Interviewer: The target is a PIN family toxin from a Nitrospirota toxin-antitoxin system: MLKIVLDANIFISAILNSHGKPAQIFDLLRTDELQLITSTKIISEVKKVAMYPKIQNRHKKALHEVEQDLNNLFAIAEVIEGGLKIEAIPNDPTDNKYLECALEGRADFIISGDHHLLDLKVFQGVEILKPEEFLYRLNEIQL

The starting binder is a nanobody, numbered sequentially along its chain: QVQLQESGGGLVQAGGSLRLSCAASGNIFRYFAMGWYRQAPGKEREFVAAITFDGSTDYADSVKGRFTISRDNAKNTVYLQMNSLKPEDTAVYYCASISRGYWGQGTQVTVSS

Predicted structure:
């Protein structure tokens, strides 16, 4: 079982496009293949971004359906309480929460589309990948 | 299963160099980030360096510019070149995929002043 952290935009992309790479990762989280690692800070950000009018205007789901889908996903996640403080990304300090969560939760990967995270490539043994790179890697591991 | 075996430790004078090797049994190791960690007596184990599948690297601030991690996928081996060694580098060095819970047995590095 691979342990993964998702940035907030991956959650949003999966909601917006049910046939995209982020949505494929969501489907795998409902199996024994992946374990979602998250934190209260990440959960709060995902729910906040999901409420933006721009995001709501782009999907066909009612707001309560989106919130229920997210709550169901987070119910099966390992939630990290977040005592660790990291300042590895000074240009975007809000992204440090993903590194903190991944290290404390001993995640294998952070899956992100954010350049500040992706430019690190690896942080203290946690590898940072785009969704398509992760899905390719997962297929190679399972072979 | 993956087994990790470190080698190359020993006694060295300050300012000297050592090269650690970590041989992995099996091909799964190449799909994950691999790293070196160290633990001095009475201290917590700490991150030293990591290398990804495609060769990207990360280092602890205390070793940047002195240590170099590399890998040879044909030999299933990860290396740590340690230069300009200091007495505070004295520790047991572990090869690991920490997220996967694979750890070597450790190799002792002792740096005398």
């Amino acid at each position: 079982m691979l342990k993964i952290v998702l940035d907030a935009n991956i959650f949003i992309s999966a909601i917006l496009n049910s046939h995209g790479k982020p949505a494929q990762i969501f489907d795998l989280l409902r199996t024994d293949e992946l374990q979602l690692i998250t934190s209260t800070k990440i959960i709060s950000e995902v729910k906040k971004v999901a409420m933006y009018p721009k995001i709501q205007n782009r999907h066909k789901k009612a707001l309560h359906e989106v919130e229920q889908d997210l709550n169901n996903l987070f119910a099966i996640a390992e939630v990290i309480e977040g005592g660790l403080k990291i300042e590895a990304i000074p240009n975007d300090p809000t992204d440090n929460k993903y590194l903190e969560c991944a290290l404390e939760g001993r995640a294998d990967f952070i899956i992100s589309g954010d350049h500040h995270l992706l430019d690190l490539k690896v942080f203290q043994g946690v590898e940072i990948l785009k969704p398509e790179e992760f899905l390719y890697r997962l297929n190679e591991i399972q072979l | 299963q993956v087994q990790l075996q470190e080698s190359g430790g020993g006694l060295v004078q300050a300012g000297g160099s050592l090269r650690l090797s970590c041989a992995a049994s099996g091909n799964i190791f190449r799909y994950f980030a691999m790293g070196w960690y160290r633990q001095a007596p009475g201290k917590e184990r700490e991150f030293v360096a990591a290398i990804t599948f495609d060769g990207s690297t990360d280092y602890a601030d205390s070793v940047k510019g002195r240590f170099t991690i590399s890998r040879d996928n044909a030999k299933n081996t990860v290396y740590l070149q340690m230069n300009s060694l200091k007495p505070e580098d004295t520790a047991v060095y572990y090869c690991a995929s920490i997220s996967r819970g694979y750890w070597g047995q450790g190799t002792q590095v002792t740096v005398s002043s």

Where do they meet?

Designer: The binder's CDR1 lies against target helix residues R137, E140 and I141 and strand residues L2 and F109. CDR2 and the framework cover the target's K121 to E127 stretch, while CDR3 reaches its D108. All structures and changes in binding here are computed, not measured. Each candidate is compared with the parent, the best design so far.

Interviewer: The binder's Y31, in CDR1, packs against target R137, E140 and I141, with a backbone hydrogen bond to R137. Does Y31F reduce predicted binding?

Designer: Yes, it reduces it, and the candidate has no reliable pose. Phenylalanine lacks only the hydroxyl, so that polar group may suit this partly charged helix surface.

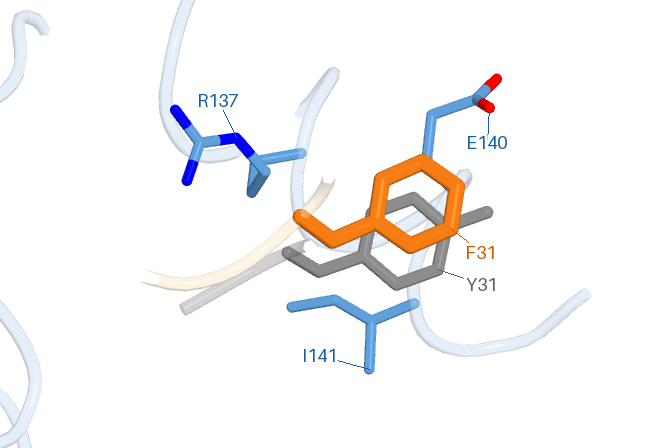
Y31F beside target R137, E140 and I141, with the old side chain gray, the new one orange and target residues blue. Each close-up shows one of several predicted models, with close polar atoms joined by dashes; the text counts only contacts that most of the models share.

Interviewer: The binder's A33, also in CDR1, rests on target G125. True or false: the A33T candidate is predicted to bind less tightly than the parent.

Designer: True, far less tightly, with no trustworthy placement. Alanine can sit close against a glycine's backbone, where branched threonine probably lacks room.

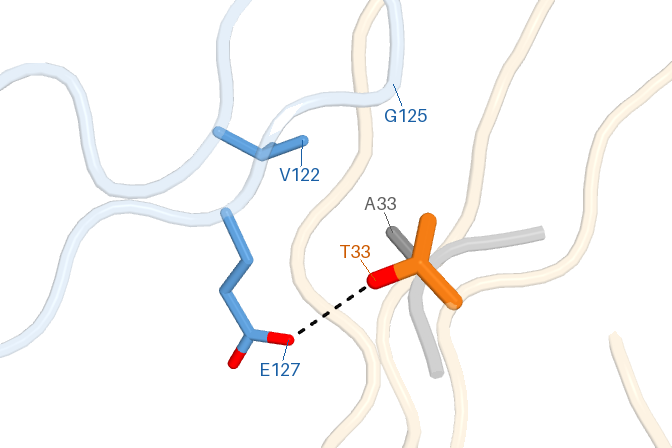
A33T with target V122, G125 and E127.

Interviewer: Between those positions, F32 contacts target L2, F109 and I141. What is your best estimate: does F32Y strengthen, weaken or preserve binding?

Designer: Weakens it greatly, by this estimate. No convincing complex emerges. The added hydroxyl may be too bulky or too polar for that hydrophobic patch.

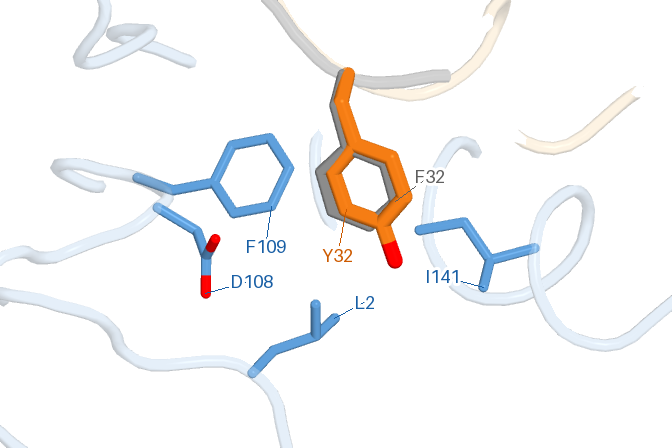
F32Y with target L2, D108, F109 and I141.

Interviewer: Back to Y31 and its contacts with the target helix. If we make Y31L, do we lose affinity?

Designer: Yes, predicted affinity falls sharply, and the pose is uncertain. Leucine fares worse than phenylalanine, suggesting that both the ring and the hydroxyl contribute.

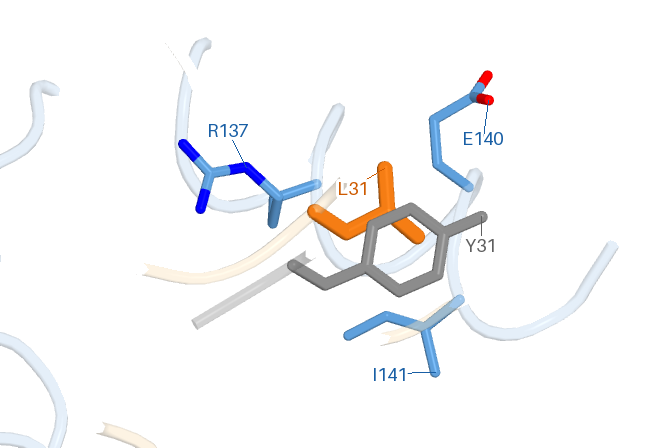
Y31L with target R137, E140 and I141.

Interviewer: In CDR3, S99 packs against target D108 and hydrogen bonds to it. Does S99D reduce binding?

Designer: Yes, the prediction drops steeply, leaving no dependable pose. Serine can donate a hydrogen bond to a carboxylate, whereas a second carboxylate would probably repel it.

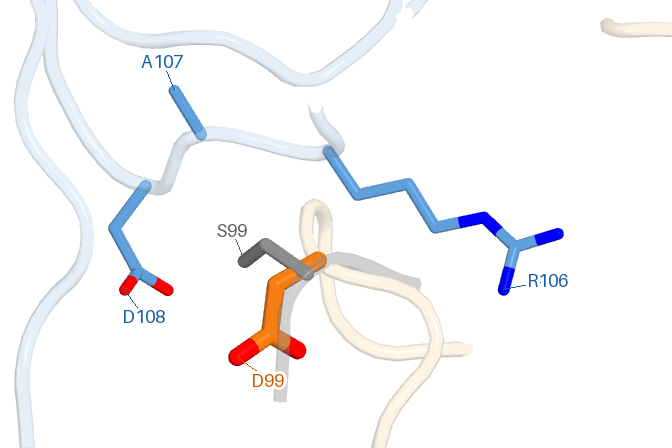
S99D laid onto the earlier design's pose, with target R106, A107 and D108.

Interviewer: In CDR2, S56 leans on target K121. True or false: the S56P candidate binds less tightly than the parent.

Designer: False; predicted binding is roughly equal. Proline keeps the K121 contact. The binder's D54 gains a salt bridge to target R137 and no longer lies near the like-charged E127, yet there is no net benefit, so the starting design remains the parent.

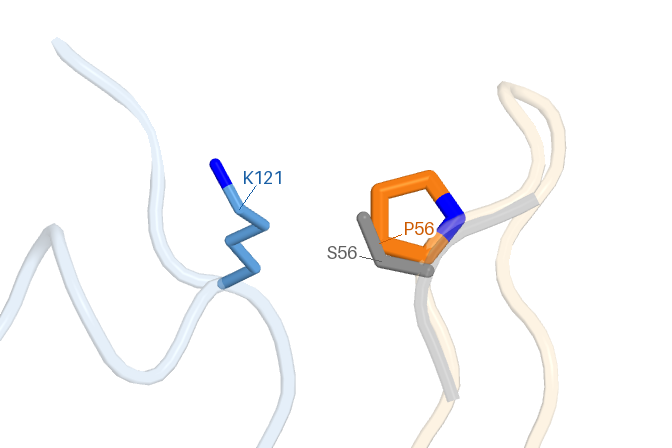
S56P with target K121.

Interviewer: I98, in CDR3, has no consistent contact with the target. Would you estimate that I98G strengthens, weakens or preserves binding?

Designer: Strengthens, by this estimate, and it becomes the parent. Glycine only grazes target D108. The binder's D54 is no longer close to E127, but A33 loses its packing on G125, and F53 on R137. These contacts don't clearly explain the gain; perhaps glycine lets CDR3 settle more comfortably.

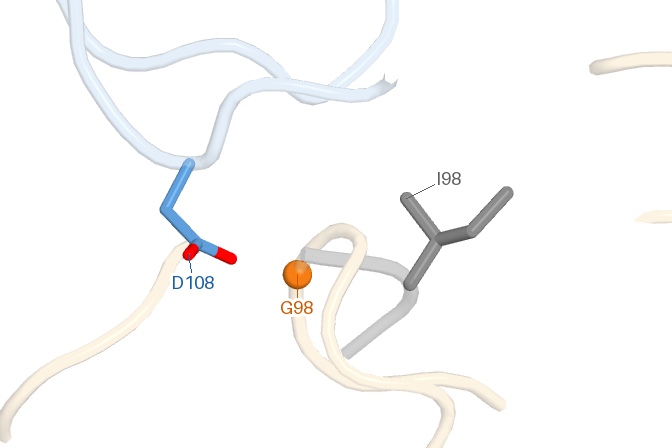
I98G with target D108, the old binder laid onto the new pose.

Interviewer: D58, in CDR2, packs on target V122 and hydrogen bonds to the backbone of Q124. If we make D58H, do we lose affinity?

Designer: Yes, predicted affinity falls a long way, with no credible docking. A bulky ring probably cannot reproduce the short carboxylate's fit against that loop.

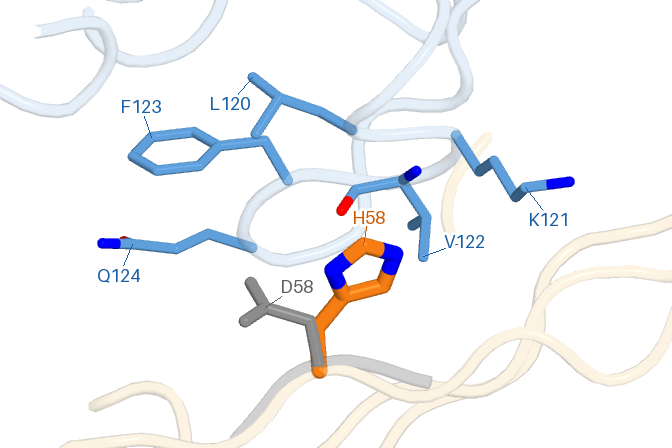
D58H laid onto the earlier design's pose, with target L120 through Q124.

Interviewer: D58E keeps the charge at that same contact with V122 and Q124. Does it reduce binding?

Designer: Yes, it reduces predicted binding. Glutamate retains both interactions and adds packing on target F123, while the binder's F53 regains R137. The contacts don't account for the loss, though a longer, more flexible side chain may cost more to hold in place.

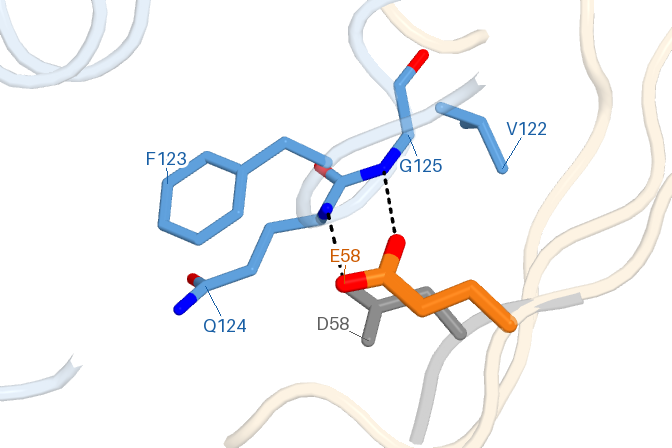
D58E with target V122, F123, Q124 and G125.

Interviewer: In this parent, F32 packs on target L2 and F109. True or false: the F32L candidate binds less tightly.

Designer: False; it is predicted to bind more tightly, and the substitution is carried forward. Leucine packs on F109 alone, while the binder's I28 now reaches I141 and F53 meets R137. D58 loses its V122 packing, and D54 is near E127 again. A smaller hydrophobic residue may let CDR1 sit better against the helix.

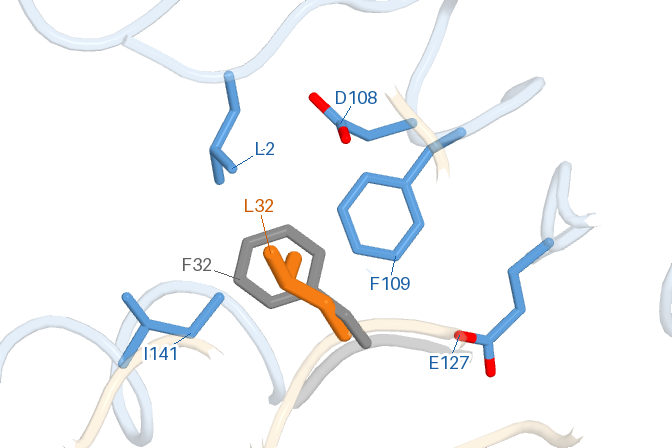
F32L with target L2, D108, F109, E127 and I141.

Interviewer: Now D58 has just its hydrogen bond to the target's Q124 backbone. In this setting, does D58E strengthen, weaken or preserve binding?

Designer: Weakens, by this estimate. Glutamate packs on V122 and F123 and bonds to the backbone of Q124 and G125, but the binder's S99 loses its hydrogen bond to D108. With both parents, extra contacts fail to help, suggesting that aspartate's length fits better.

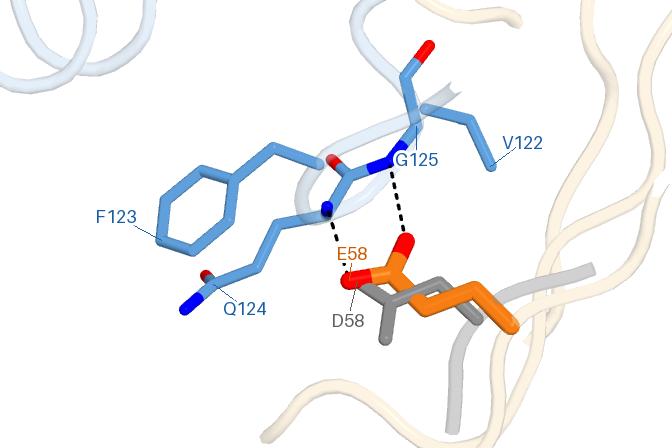
D58E with target V122 through G125.

Interviewer: R100, in CDR3, now hydrogen bonds to the backbone of target L103. If we make R100Y, do we lose affinity?

Designer: Yes, predicted affinity falls heavily. Tyrosine finds no lasting contact with the target. Arginine's flexible reach and hydrogen bond donors probably matter, and its charge may suit the region around target D108.

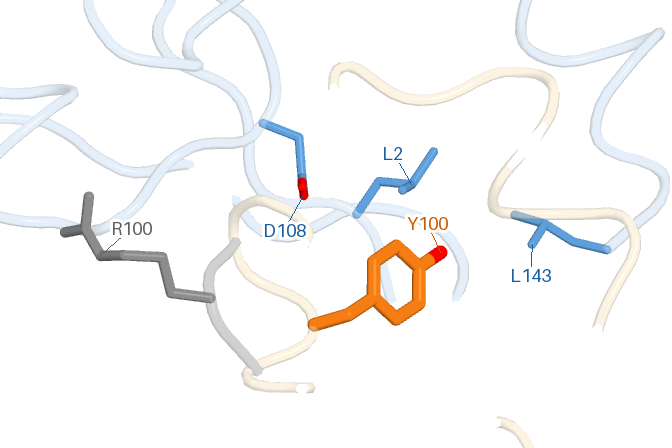
R100Y with target L2, D108 and L143, the old binder laid onto the new pose.

Interviewer: Its neighbor G101 makes no regular contact with the target. Does G101D reduce binding?

Designer: No, it increases predicted binding, and this candidate becomes the parent. Aspartate forms salt bridges with target K3 and R106. The gain likely comes from pairing with positive charges that glycine leaves unused.

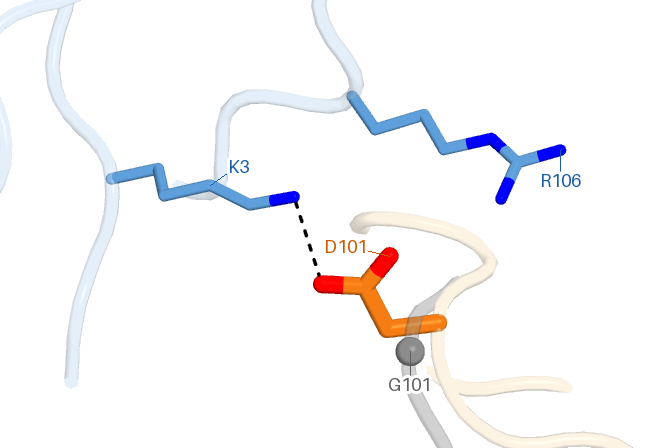
G101D with target K3 and R106.

Interviewer: The binder's L32 sits against target F109. True or false: the L32N candidate binds less tightly than the parent.

Designer: True, it is expected to bind less tightly. Asparagine only brushes F109 and I141. The binder also loses I28 packing on I141, F53 packing on R137 and the S99 hydrogen bond to D108. Since asparagine is about leucine's size, polarity is the likely problem.

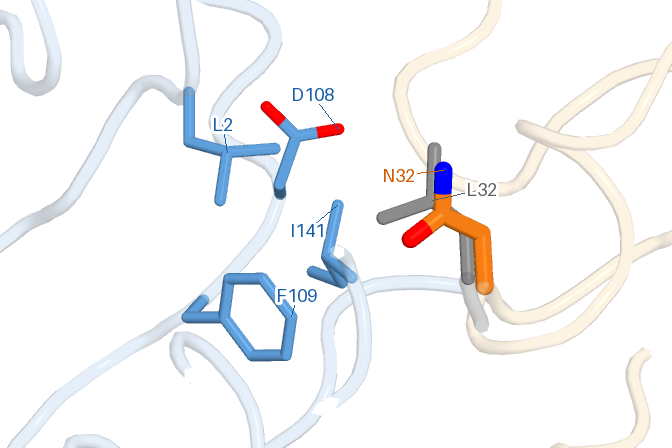
L32N with target L2, D108, F109 and I141.

Interviewer: A50, in CDR2, makes only light contact with target V122, Q124 and G125. Your best estimate for A50G: strengthens, weakens or preserves?

Designer: Weakens it greatly, by this estimate. Glycine has no persistent contact, and the binder's A33 loses the G125 packing it has in this parent. The methyl group may fill a small gap or steady the binder's strand.

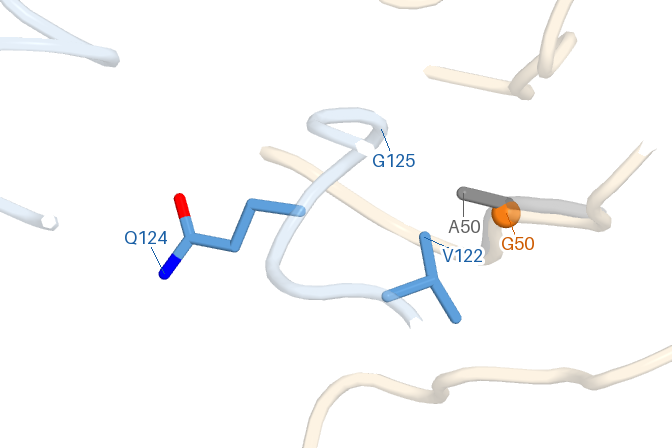
A50G with target V122, Q124 and G125.

Interviewer: T57, also in CDR2, just skims target V122. If we make T57N, do we lose affinity?

Designer: No, predicted affinity is about the same, and the parent stays. Asparagine touches V122 just as lightly, so this side chain probably contributes little.

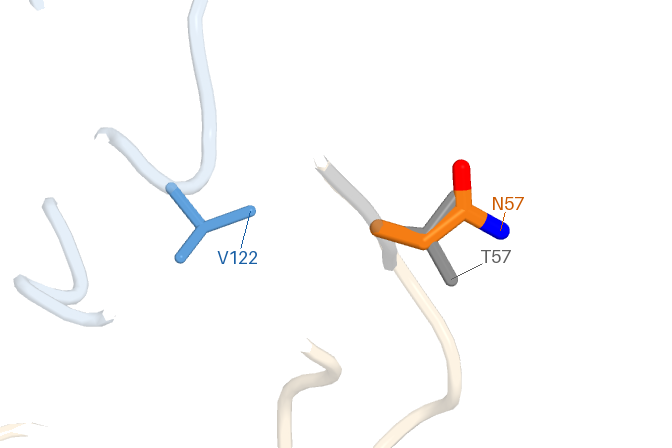
T57N with target V122.

Interviewer: Return to L32, packed against target F109. Does L32P reduce binding?

Designer: Yes, the predicted reduction is large. Proline contacts target D108, F109 and E127, and the binder's R30 meets I141 in place of I28. However, Y31 loses its backbone hydrogen bond to R137 and its packing on E140. Proline's constrained backbone probably reshapes CDR1.

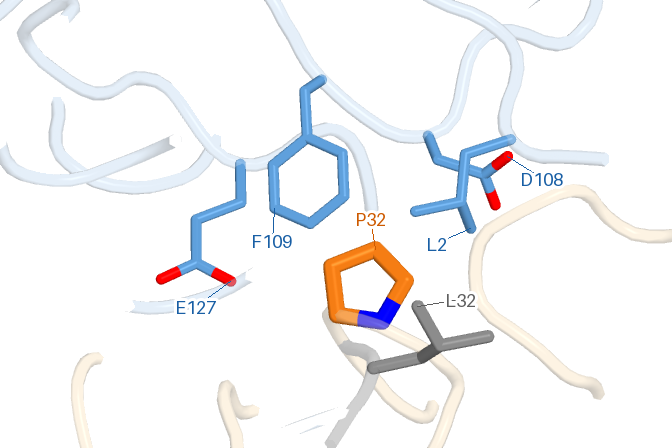
L32P with target L2, D108, F109 and E127.

Interviewer: Which design comes out best overall?

Designer: The one carrying I98G, F32L and G101D. It is predicted to bind far better than the starting design, with a confidently modelled interface.

Its sequence is: QVQLQESGGGLVQAGGSLRLSCAASGNIFRYLAMGWYRQAPGKEREFVAAITFDGSTDYADSVKGRFTISRDNAKNTVYLQMNSLKPEDTAVYYCASGSRDYWGQGTQVTVSS

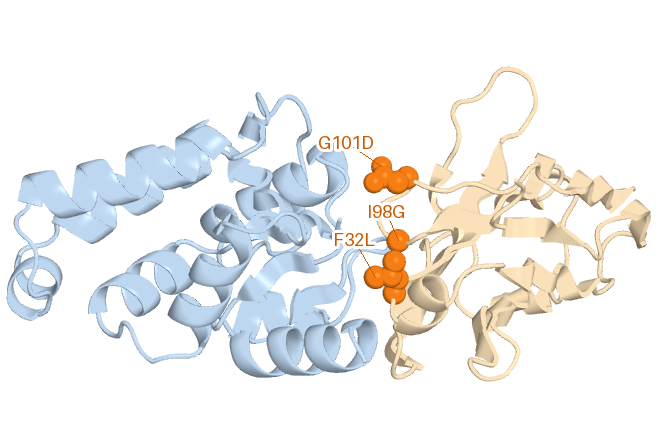
The whole final complex, with the target pale blue, the binder pale orange and side chains that differ from the start as orange spheres.

Interviewer: What does this target want from a binder?

Designer: In CDR1, the predictions favor tyrosine at 31 against the target helix, a moderately sized hydrophobic leucine at 32 against F109, and a small alanine at 33 over G125, with I28 packing on I141.

Along the target's V122 to G125 loop, they favor alanine at binder position 50 and a short aspartate at 58. The binder's framework Y37 and F47 also meet Q124, though neither is varied here. Positions 56 and 57 tolerate the substitutions tried.

In CDR3, they favor glycine at 98, serine at 99 bonding to target D108, arginine at 100 reaching the L103 backbone, and aspartate at 101 pairing with K3 and R106.

They argue against losing the tyrosine at 31 or arginine at 100, polar residues or proline at 32, added bulk at 33 or 58, glycine at 50, and an acid at 99 facing D108. Extra contacts alone are no guarantee of better predicted binding.